# Reshaping a minibinder against CheY

The binder covers a patch of Hymenobacter chemotaxis protein CheY made up of one helix face and its neighbouring loops, where hydrophobic side chains lie close to a cluster of acidic ones. It meets this surface with its first and third helices.

Target sequence: MPHLSPLRCLVIDDDPLSIQIVENCIASTDFLTSAGSCTSAVQAAEVLRTQSVDLLFLDVEMPLMSGLDLLRTLQNPPLVVLITSSQQYAVEAFEHDVVDYLVKPISYARFLKASQRALELATARPEPATPPETADFTFMKVDTKLVKVIFDEVRYVEALGDYVHVVTGQSKLIVYSTMKAVEEKFPAGLFVRVHRSFIVNLKRVQAIEDNSILIDGKHIPIGQTYTRDVFQRLNKF

Starting binder: GSEEIAEAFDLSAEIAFLLKKEAKTGDPKLLKKAKKKAKKLAKMVKKMKKTPPKSRREALQIAGLADNLPGIEKRVEEREAAQ

Here is the predicted structure of the unmutated complex.
């Protein structure tokens, strides 16, 4: 076996005794190591912004902000094992693709089984290759299927409530995503955000006039706060 | 052995669960049950400490169980005083 580092675990629970129980389980499991603990979802969100964590042991029922609320705020969550006093959250937990769902009082046997599953997922995962910044495409979820989106074919992306429209030369895909997520995923060398509601493919820009970008006959406004960045990205004569 | 250590971990998790549930409901039966289980855990840990651990892992497990006892005992005392 190559020399794998233990999974760095964060424990999130508002009850200090519950934290101690889970920390003792972590300490007793040689492929895990503690990265600390938090007594609130707000504290955990800050830790996750500043530290590298491989696995969360996350209590669902916390005051002010639940563990499920915390999960909804994370863009690239670590592997998650939920721990809760109630089975009523099992359906919602399934929707968040968690590793396992443990009902209190936890047993060491169930903790170990969940941890072994997390280890299997962590070692089977290709290290997130920094996606090649030169990737030609990505897959995006449209309804129930993944659709291949070739970046050269995209004209622009437009915000639509909780969705974005990814407009290509041949189709208009409605994708459950945010403008921020698209901006982060799409190649920055090809795509620039020009408005709170629009991202455009620089290769498809036909003209710029009156603070608008022309693509395939559509005039796309440039937001005032985006103007400087947009013109810096243009290769103008 | 390893079965006794696993039983002690499970018992410690049961105690924490009972104490949290008692704090929400005020049910004195839950506190009484938690206290009885805490005494059992203390005896199990004391017995485990008399025998040299067979491995580093076993030593860490026993130490972790022993470290939990003061917090459990404090919580029981606090809840008894609140009744």
């Amino acid at each position: 076996m190559p020399h794998l580092s233990p999974l760095r675990c964060l424990v999130i629970d508002d009850d200090p005794l519950s934290i101690q129980i889970v920390e003792n389980c972590i300490a007793s499991t040689d492929f895990l190591t503690s990265a600390g603990s938090c007594t609130s979802a707000v504290q955990a969100a800050e830790v996750l912004r500043t530290q590298s964590v491989d696995l969360l042991f996350l209590d669902v029922e916390m005051p002010l902000m639940s563990g499920l609320d915390l999960l909804r705020t994370l863009q690239n969550p670590p592997l998650v094992v939920l721990i809760t006093s109630s089975q009523q959250y099992a359906v919602e937990a399934f929707e968040h693709d968690v590793v396992d769902y443990l009902v209190k009082p936890i047993s060491y046997a169930r903790f170990l089984k969940a941890s072994q599953r997390a280890l299997e997922l962590a070692t089977a995962r290709p290290e997130p290759a920094t996606p090649p910044e030169t990737a030609d495409f990505t897959f995006m979820k449209v309804d129930t299927k993944l659709v291949k989106v070739i970046f050269d074919e995209v004209r622009y992306v437009e915000a639509l409530g909780d969705y974005v429209h990814v407009v290509t030369g041949q189709s208009k895909l409605i994708v459950y995503s945010t403008m921020k997520a698209v901006e982060e995923k799409f190649p920055a060398g090809l795509f620039v955000r020009v408005h709170r509601s629009f991202i455009v493919n620089l290769k498809r820009v036909q003209a710029i006039e009156d603070n608008s970008i022309l693509i395939d006959g559509k005039h796309i406004p440039i937001g005032q706060t985006y103007t400087r960045d947009v013109f810096q990205r243009l290769n103008k004569f | 052995g390893s079965e006794e250590i696993a039983e002690a971990f499970d018992l410690s998790a049961e105690i924490a669960f009972l104490l949290k549930k008692e704090a929400k409901t005020g049910d004195p039966k839950l506190l009484k049950k938690a206290k009885k289980k805490a005494k059992k855990l203390a005896k199990m840990v004391k017995k485990m400490k008399k025998t040299p651990p067979k491995s580093r892992r076993e030593a860490l497990q026993i130490a972790g169980l022993a470290d939990n006892l003061p917090g459990i005992e404090k919580r029981v005392e606090e809840r008894e005083a609140a009744q």

The structures are predictions, and every verdict on binding is computed from their interfaces rather than measured. Each variant is compared with the parent sequence, the best design so far. Mutated residues always belong to the binder, and the residues they touch belong to CheY.

## 1. Positions 10 and 17

Asparagine goes in place of Asp10, which packs on Ser107 and hydrogen-bonds to the Tyr108 backbone, and leucine in place of Phe17, which rests on Lys104 and Pro105. The variant is predicted to bind much more weakly. It has no reliable modelled pose, so the cause stays open.

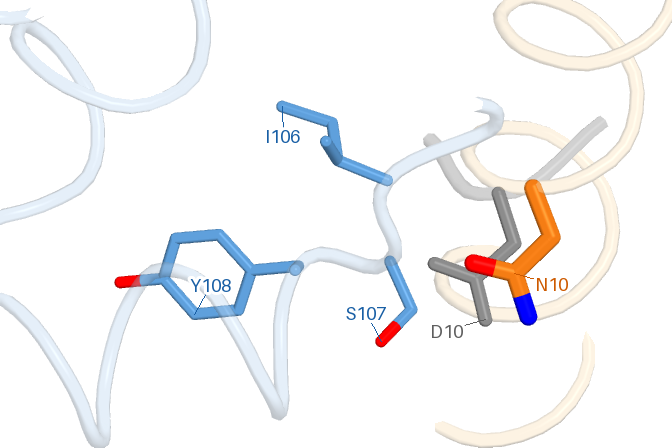
Asparagine (orange) in place of Asp10 (gray), beside CheY's Ile106, Ser107 and Tyr108 (blue). Only one of the repeated predictions is pictured each time, with dashes for its possible hydrogen bonds; only those that persist from model to model count as bonds in the text.

## 2. Positions 10, 16, 61 and 67

This variant has leucine in place of Asp10, methionine in place of Ala16, histidine in place of Gln61 and asparagine in place of Asp67. Besides Asp10's backbone bond, the main contact involved is Gln61 against Ser28; the other two only graze CheY. A far weaker binder is expected, again with an uncertain placement. Leucine's side chain cannot hydrogen-bond, which may contribute.

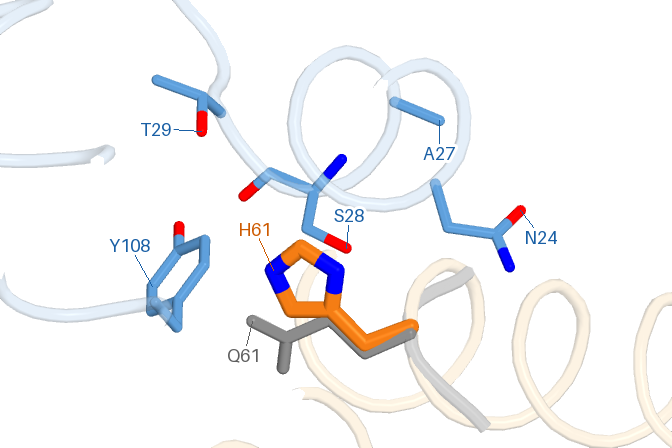
Histidine in place of Gln61, overlaid on the parent's pose near CheY's Asn24, Ser28 and Tyr108.

## 3. Positions 9, 10, 60 and 65

Leucine again stands in place of Asp10, with tyrosine in place of Phe9, alanine in place of Leu60 and phenylalanine in place of Leu65. Phe9 packs on Asn24 and Tyr108, while the two original leucines hardly reach CheY. These mutations are predicted to impair binding severely, and no trustworthy pose emerges. Every variant so far replaces Asp10, making that change a suspect, though it is never tested alone.

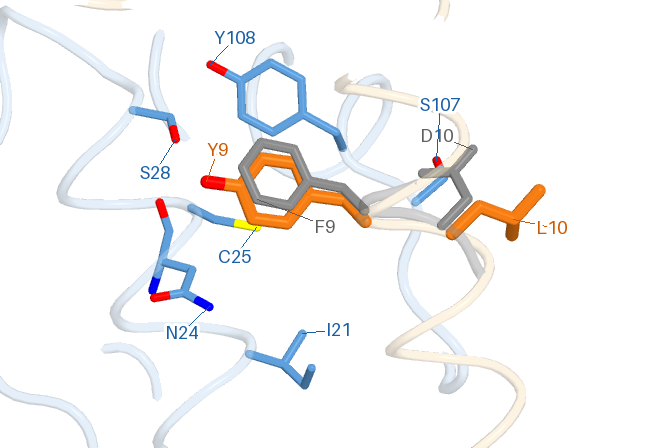
Tyrosine in place of Phe9 and leucine in place of Asp10, overlaid on the parent's pose near CheY's Asn24, Ser107 and Tyr108.

## 4. Positions 20, 57, 64 and 75

The mutations are arginine in place of Lys20, glutamine in place of Arg57, lysine in place of Gly64 and glutamate in place of Arg75. Lys20 and Arg75 form salt bridges with Asp14 and Asp15 respectively, Gly64's backbone bonds to Asn24, and Arg57 skims Ser28.

Binding is predicted to weaken sharply. Arg20 keeps its bridge, but Lys64 trades the backbone bond for packing on Asn24 and Ala27, and Glu75 loses the link to Asp15. Crowding at 64 and a negative charge near the acidic loop are both plausible causes.

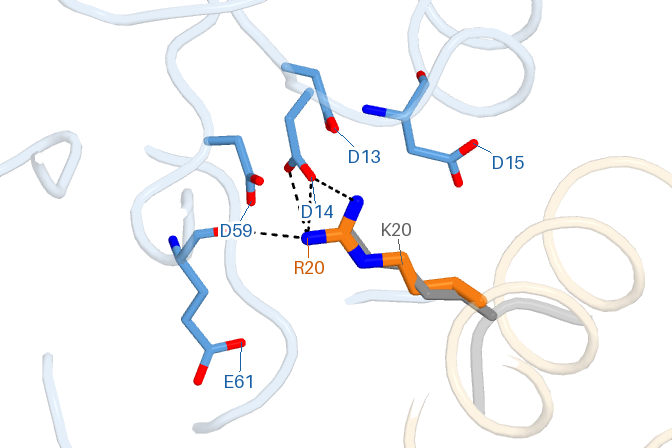
Arginine in place of Lys20, facing CheY's Asp13, Asp14 and Asp15.

## 5. Positions 17, 20, 51 and 64

Arginine returns in place of Lys20, joined by tyrosine in place of Phe17, alanine in place of Gly64 and glutamate in place of Thr51, a loop residue with no lasting target contact. The first three positions meet Asp14, Pro105 and Asn24, respectively. This variant is expected to be a weaker binder. The main contacts survive and Ala64 adds packing on Asn24, so they offer no clear explanation.

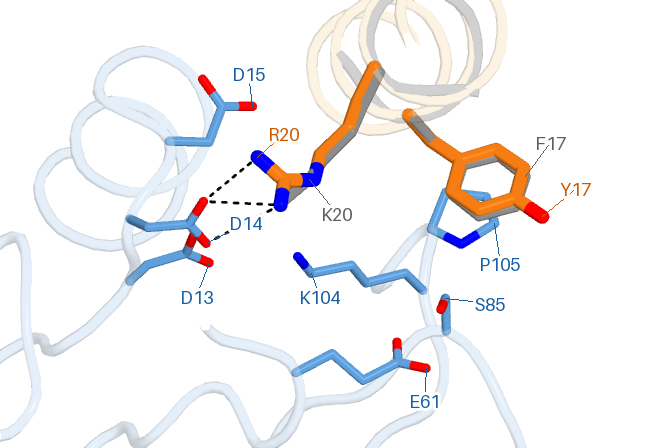
Arginine in place of Lys20 and tyrosine in place of Phe17, near CheY's Asp14, Asp15, Lys104 and Pro105.

## 6. Positions 13 and 71

Phenylalanine goes in place of Ala13, which touches Ile106, and leucine in place of Gly71, which brushes Leu17. The pair is predicted to improve binding greatly, and this variant becomes the parent sequence.

Phe13 reaches Ile21, Val22, Cys25 and Ile106, apparently filling a hydrophobic pocket that alanine leaves empty. Leu71 packs on Gln20 and may share the credit. Elsewhere, the binder's Gln61 gains a hydrogen bond to CheY's Tyr108.

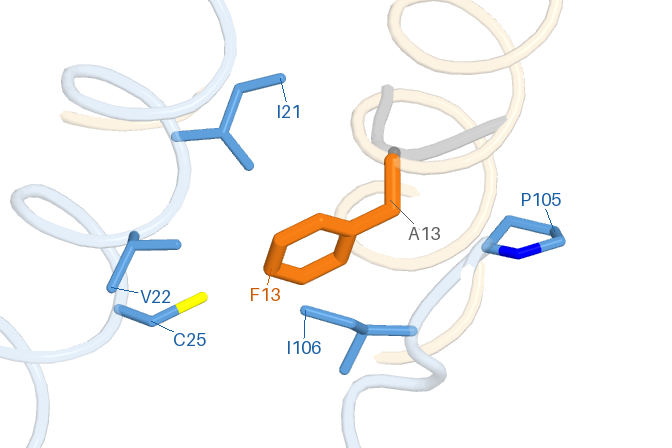
Phenylalanine in place of Ala13, among CheY's Ile21, Val22, Cys25 and Ile106.

## 7. Positions 10, 19, 61 and 75

Here threonine stands in place of Asp10, phenylalanine in place of Leu19, valine in place of Gln61 and lysine in place of Arg75. Asp10 and Gln61 both bond to Tyr108, Leu19 grazes Leu17, and Arg75 pairs with Asp15.

The variant is predicted to bind more weakly. Thr10 preserves the backbone bond and Phe19 packs on Leu17, but Val61 cannot bond to Tyr108 and Lys75 scarcely reaches Asp15. Losing those polar links may outweigh the added packing.

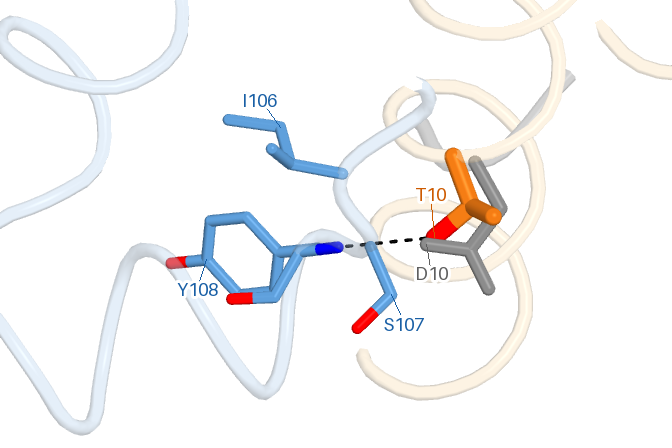
Threonine in place of Asp10, beside CheY's Ile106, Ser107 and Tyr108.

## 8. Positions 13 and 68

Leucine goes in place of the pocket residue Phe13, and glycine in place of Asn68, which packs on Ile21 and bonds to Asn24. Weaker binding is predicted. Leu13 no longer reaches Val22, and Gly68 makes only glancing contact. A less completely filled pocket could be responsible, as could glycine's tendency to loosen a helix.

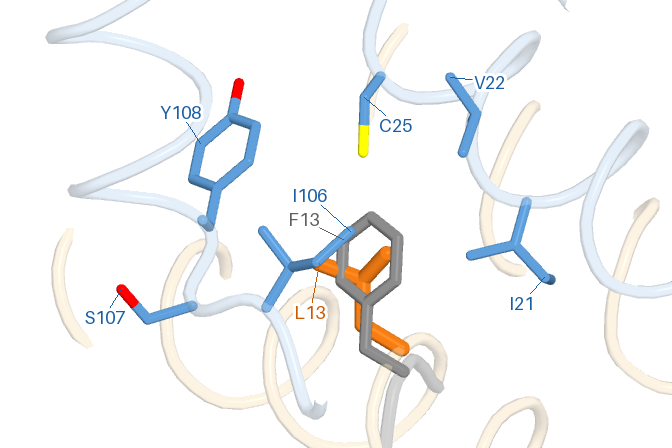
Leucine in place of Phe13, near CheY's Ile21, Val22, Cys25 and Ile106.

## 9. Positions 14, 17, 67 and 75

This variant carries glutamine in place of Glu14, tyrosine in place of Phe17, serine in place of Asp67 and leucine in place of Arg75. The first two original residues rest on Pro105, Asp67 skims Asn24, and Arg75 bridges to Asp15. It is expected to be a stronger binder and takes over as the parent sequence.

Gln14 and Tyr17 retain their packing. Ser67 hydrogen-bonds to Gln20 and Asn24, while Leu75 joins the binder's Leu71 on CheY's Leu17. These gains seem to repay the lost salt bridge, and removing two acids may also suit this acidic target.

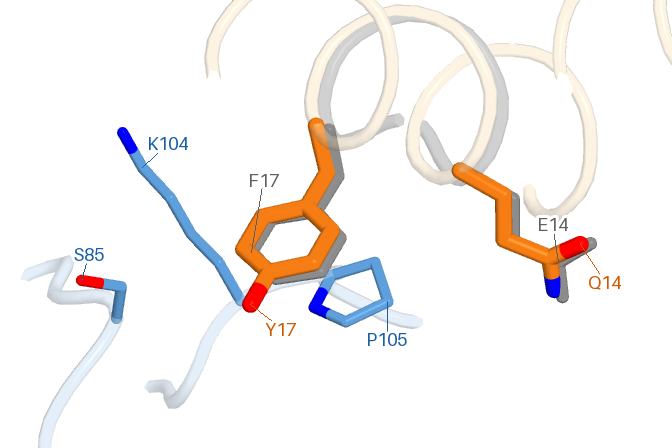
Tyrosine in place of Phe17 and glutamine in place of Glu14, near CheY's Ser85, Lys104 and Pro105.

## 10. Positions 13 and 61

Valine stands in place of Phe13, and isoleucine in place of Gln61, removing the ring from the pocket and the amide bonded to Tyr108. The variant is predicted to bind far more weakly. Val13 touches only Ile21 and Pro105, Ile61 keeps just the Ser28 contact, and the binder's Asp10 loses its backbone bond. Valine is probably too short for the pocket, although either mutation could contribute.

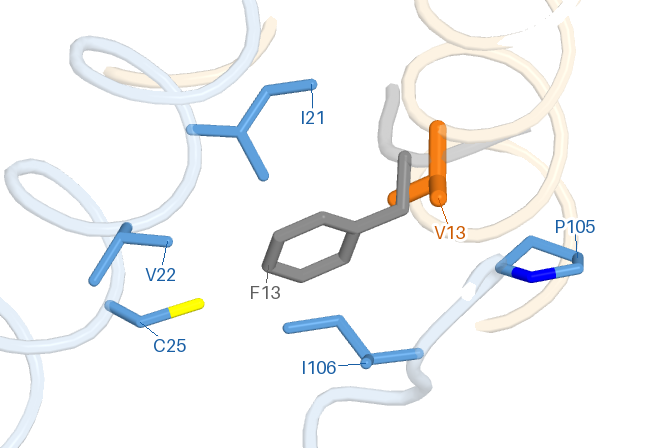
Valine in place of Phe13, near CheY's Ile21, Val22, Cys25, Pro105 and Ile106.

## 11. Positions 9 and 68

Aspartate goes in place of Phe9, now packed on Cys25 and Tyr108, and glutamine in place of Asn68, now bonded to Gln20 and Asn24. Together they are predicted to impair binding heavily. Asp9 hardly touches CheY, and Gln68 exchanges its hydrogen bonds for packing on Ile21. A small charged group is likely a poor substitute for a ring on this hydrophobic surface.

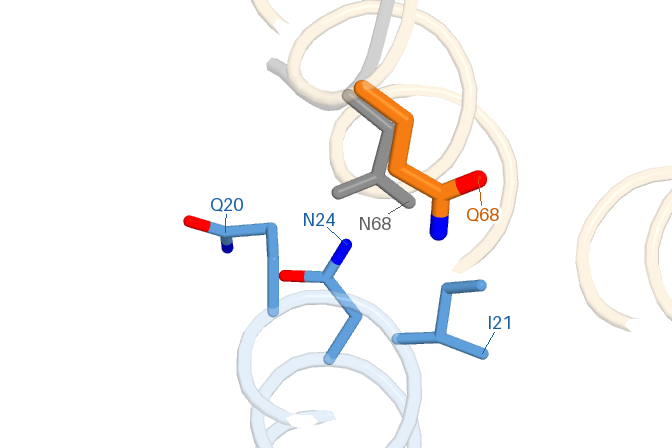
Glutamine in place of Asn68, beside CheY's Gln20, Ile21 and Asn24.

## 12. Positions 12 and 68

The mutations are aspartate in place of Ser12, which packs on Ile21, and alanine in place of Asn68, the partner of Gln20 and Asn24. Predicted binding is essentially unchanged, and the parent sequence stays. Asp12 still touches Ile21, while Ala68 gives up the hydrogen bonds. Those bonds therefore look dispensable, which points toward the changes at 13 and 9 in variants 8 and 11.

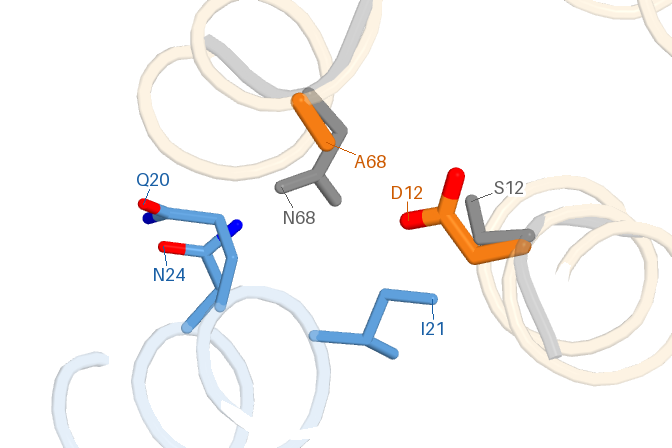
Alanine in place of Asn68 and aspartate in place of Ser12, near CheY's Gln20, Ile21 and Asn24.

## 13. Positions 16 and 57

Tyrosine stands in place of Ala16, which packs on Leu17, and glutamate in place of Arg57, which grazes Ser28. A much weaker binder is expected. Tyr16 extends to Gln20 and Ile21, but the binder's Phe13 loses Val22, suggesting that the added bulk shifts the helix. Glu57 also approaches Asp30, where like charges may repel.

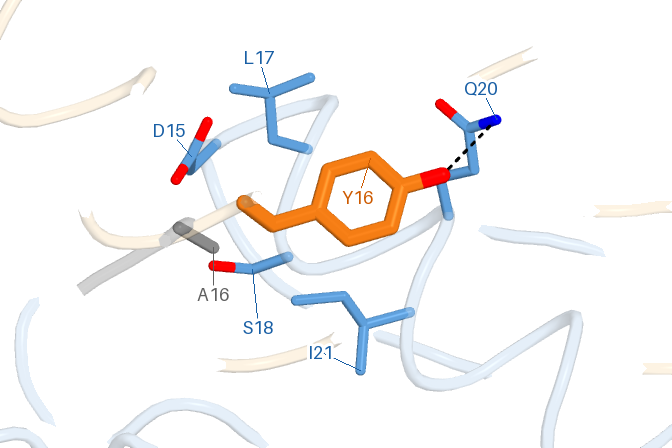
Tyrosine in place of Ala16, near CheY's Leu17, Gln20 and Ile21.

## 14. Positions 9 and 13

Glutamate goes in place of Phe9 and alanine in place of Phe13, whose rings cover Tyr108 and the pocket. This is predicted to weaken binding greatly. Glu9 merely brushes Tyr108, and Ala13 packs only on Pro105. The binder's Lys20 gains salt bridges to Asp13 and Asp59, but these apparently cannot replace the hydrophobic packing.

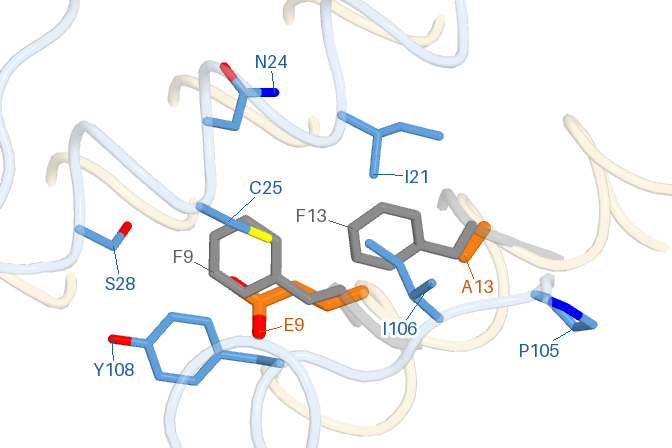
Alanine in place of Phe13 and glutamate in place of Phe9, near CheY's Ile21, Cys25, Pro105 and Tyr108.

## 15. Positions 57, 60, 64 and 72

This variant has isoleucine in place of Arg57, glutamate in place of Leu60, alanine in place of Gly64 and glycine in place of Ile72. Arg57 skims Ser28, Leu60 packs on it, Gly64 bonds to Asn24, and Ile72 rests on Leu17.

Much weaker binding is predicted. Ile57 packs on Asp30 and Ala64 keeps the backbone bond, but Glu60 brings its charge near Asp30 and Gly72 nearly loses Leu17. Repulsion and lost packing may both matter.

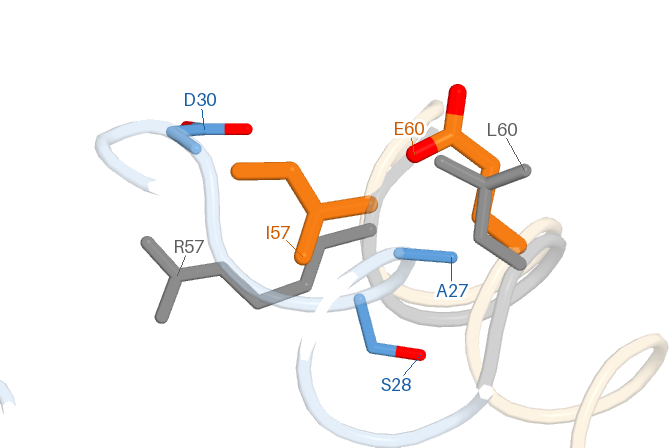
Isoleucine in place of Arg57 and glutamate in place of Leu60, near CheY's Ala27, Ser28 and Asp30.

## What CheY wants from a binder

The best design is variant 9, which also carries the mutations of variant 6. It has a confidently modelled interface and is predicted to bind far more tightly than the starting binder.

Final sequence: GSEEIAEAFDLSFQIAYLLKKEAKTGDPKLLKKAKKKAKKLAKMVKKMKKTPPKSRREALQIAGLASNLPLIEKLVEEREAAQ

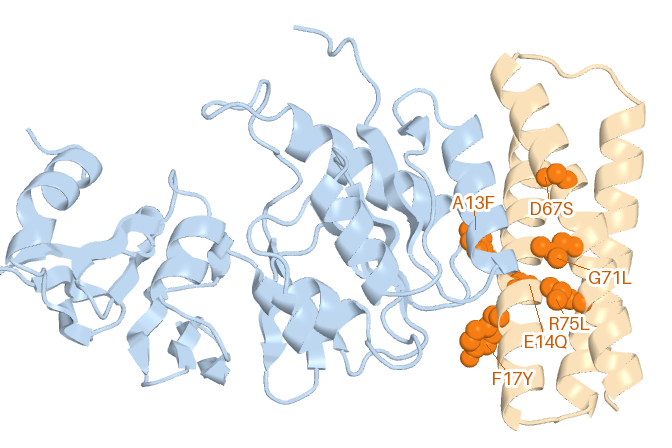
The final complex, with CheY in pale blue, the binder in pale orange and side chains that differ from the start as orange spheres.

On the binder's first helix, the predictions favor aromatic rings at 13, for CheY's Ile21, Val22, Cys25 and Ile106 pocket, and at 9, against its Cys25 and Tyr108. The preferred designs also keep Asp10 at the target's Tyr108 backbone, a small residue at 16, a ring at 17 over its Pro105, and Lys20 beside its Asp14.

On the third helix, they favor aliphatic side chains at 71, 72 and 75 around CheY's Leu17, with glutamine at 61, glycine at 64 and serine at 67 providing hydrogen bonds. Position 68 appears more forgiving.

Most of these preferences are inferred from combined mutations. With that caution, the predictions argue against shrinking or charging the rings at 9 and 13, adding bulk at 16 or 64, and placing acids near CheY's Asp15 or Asp30.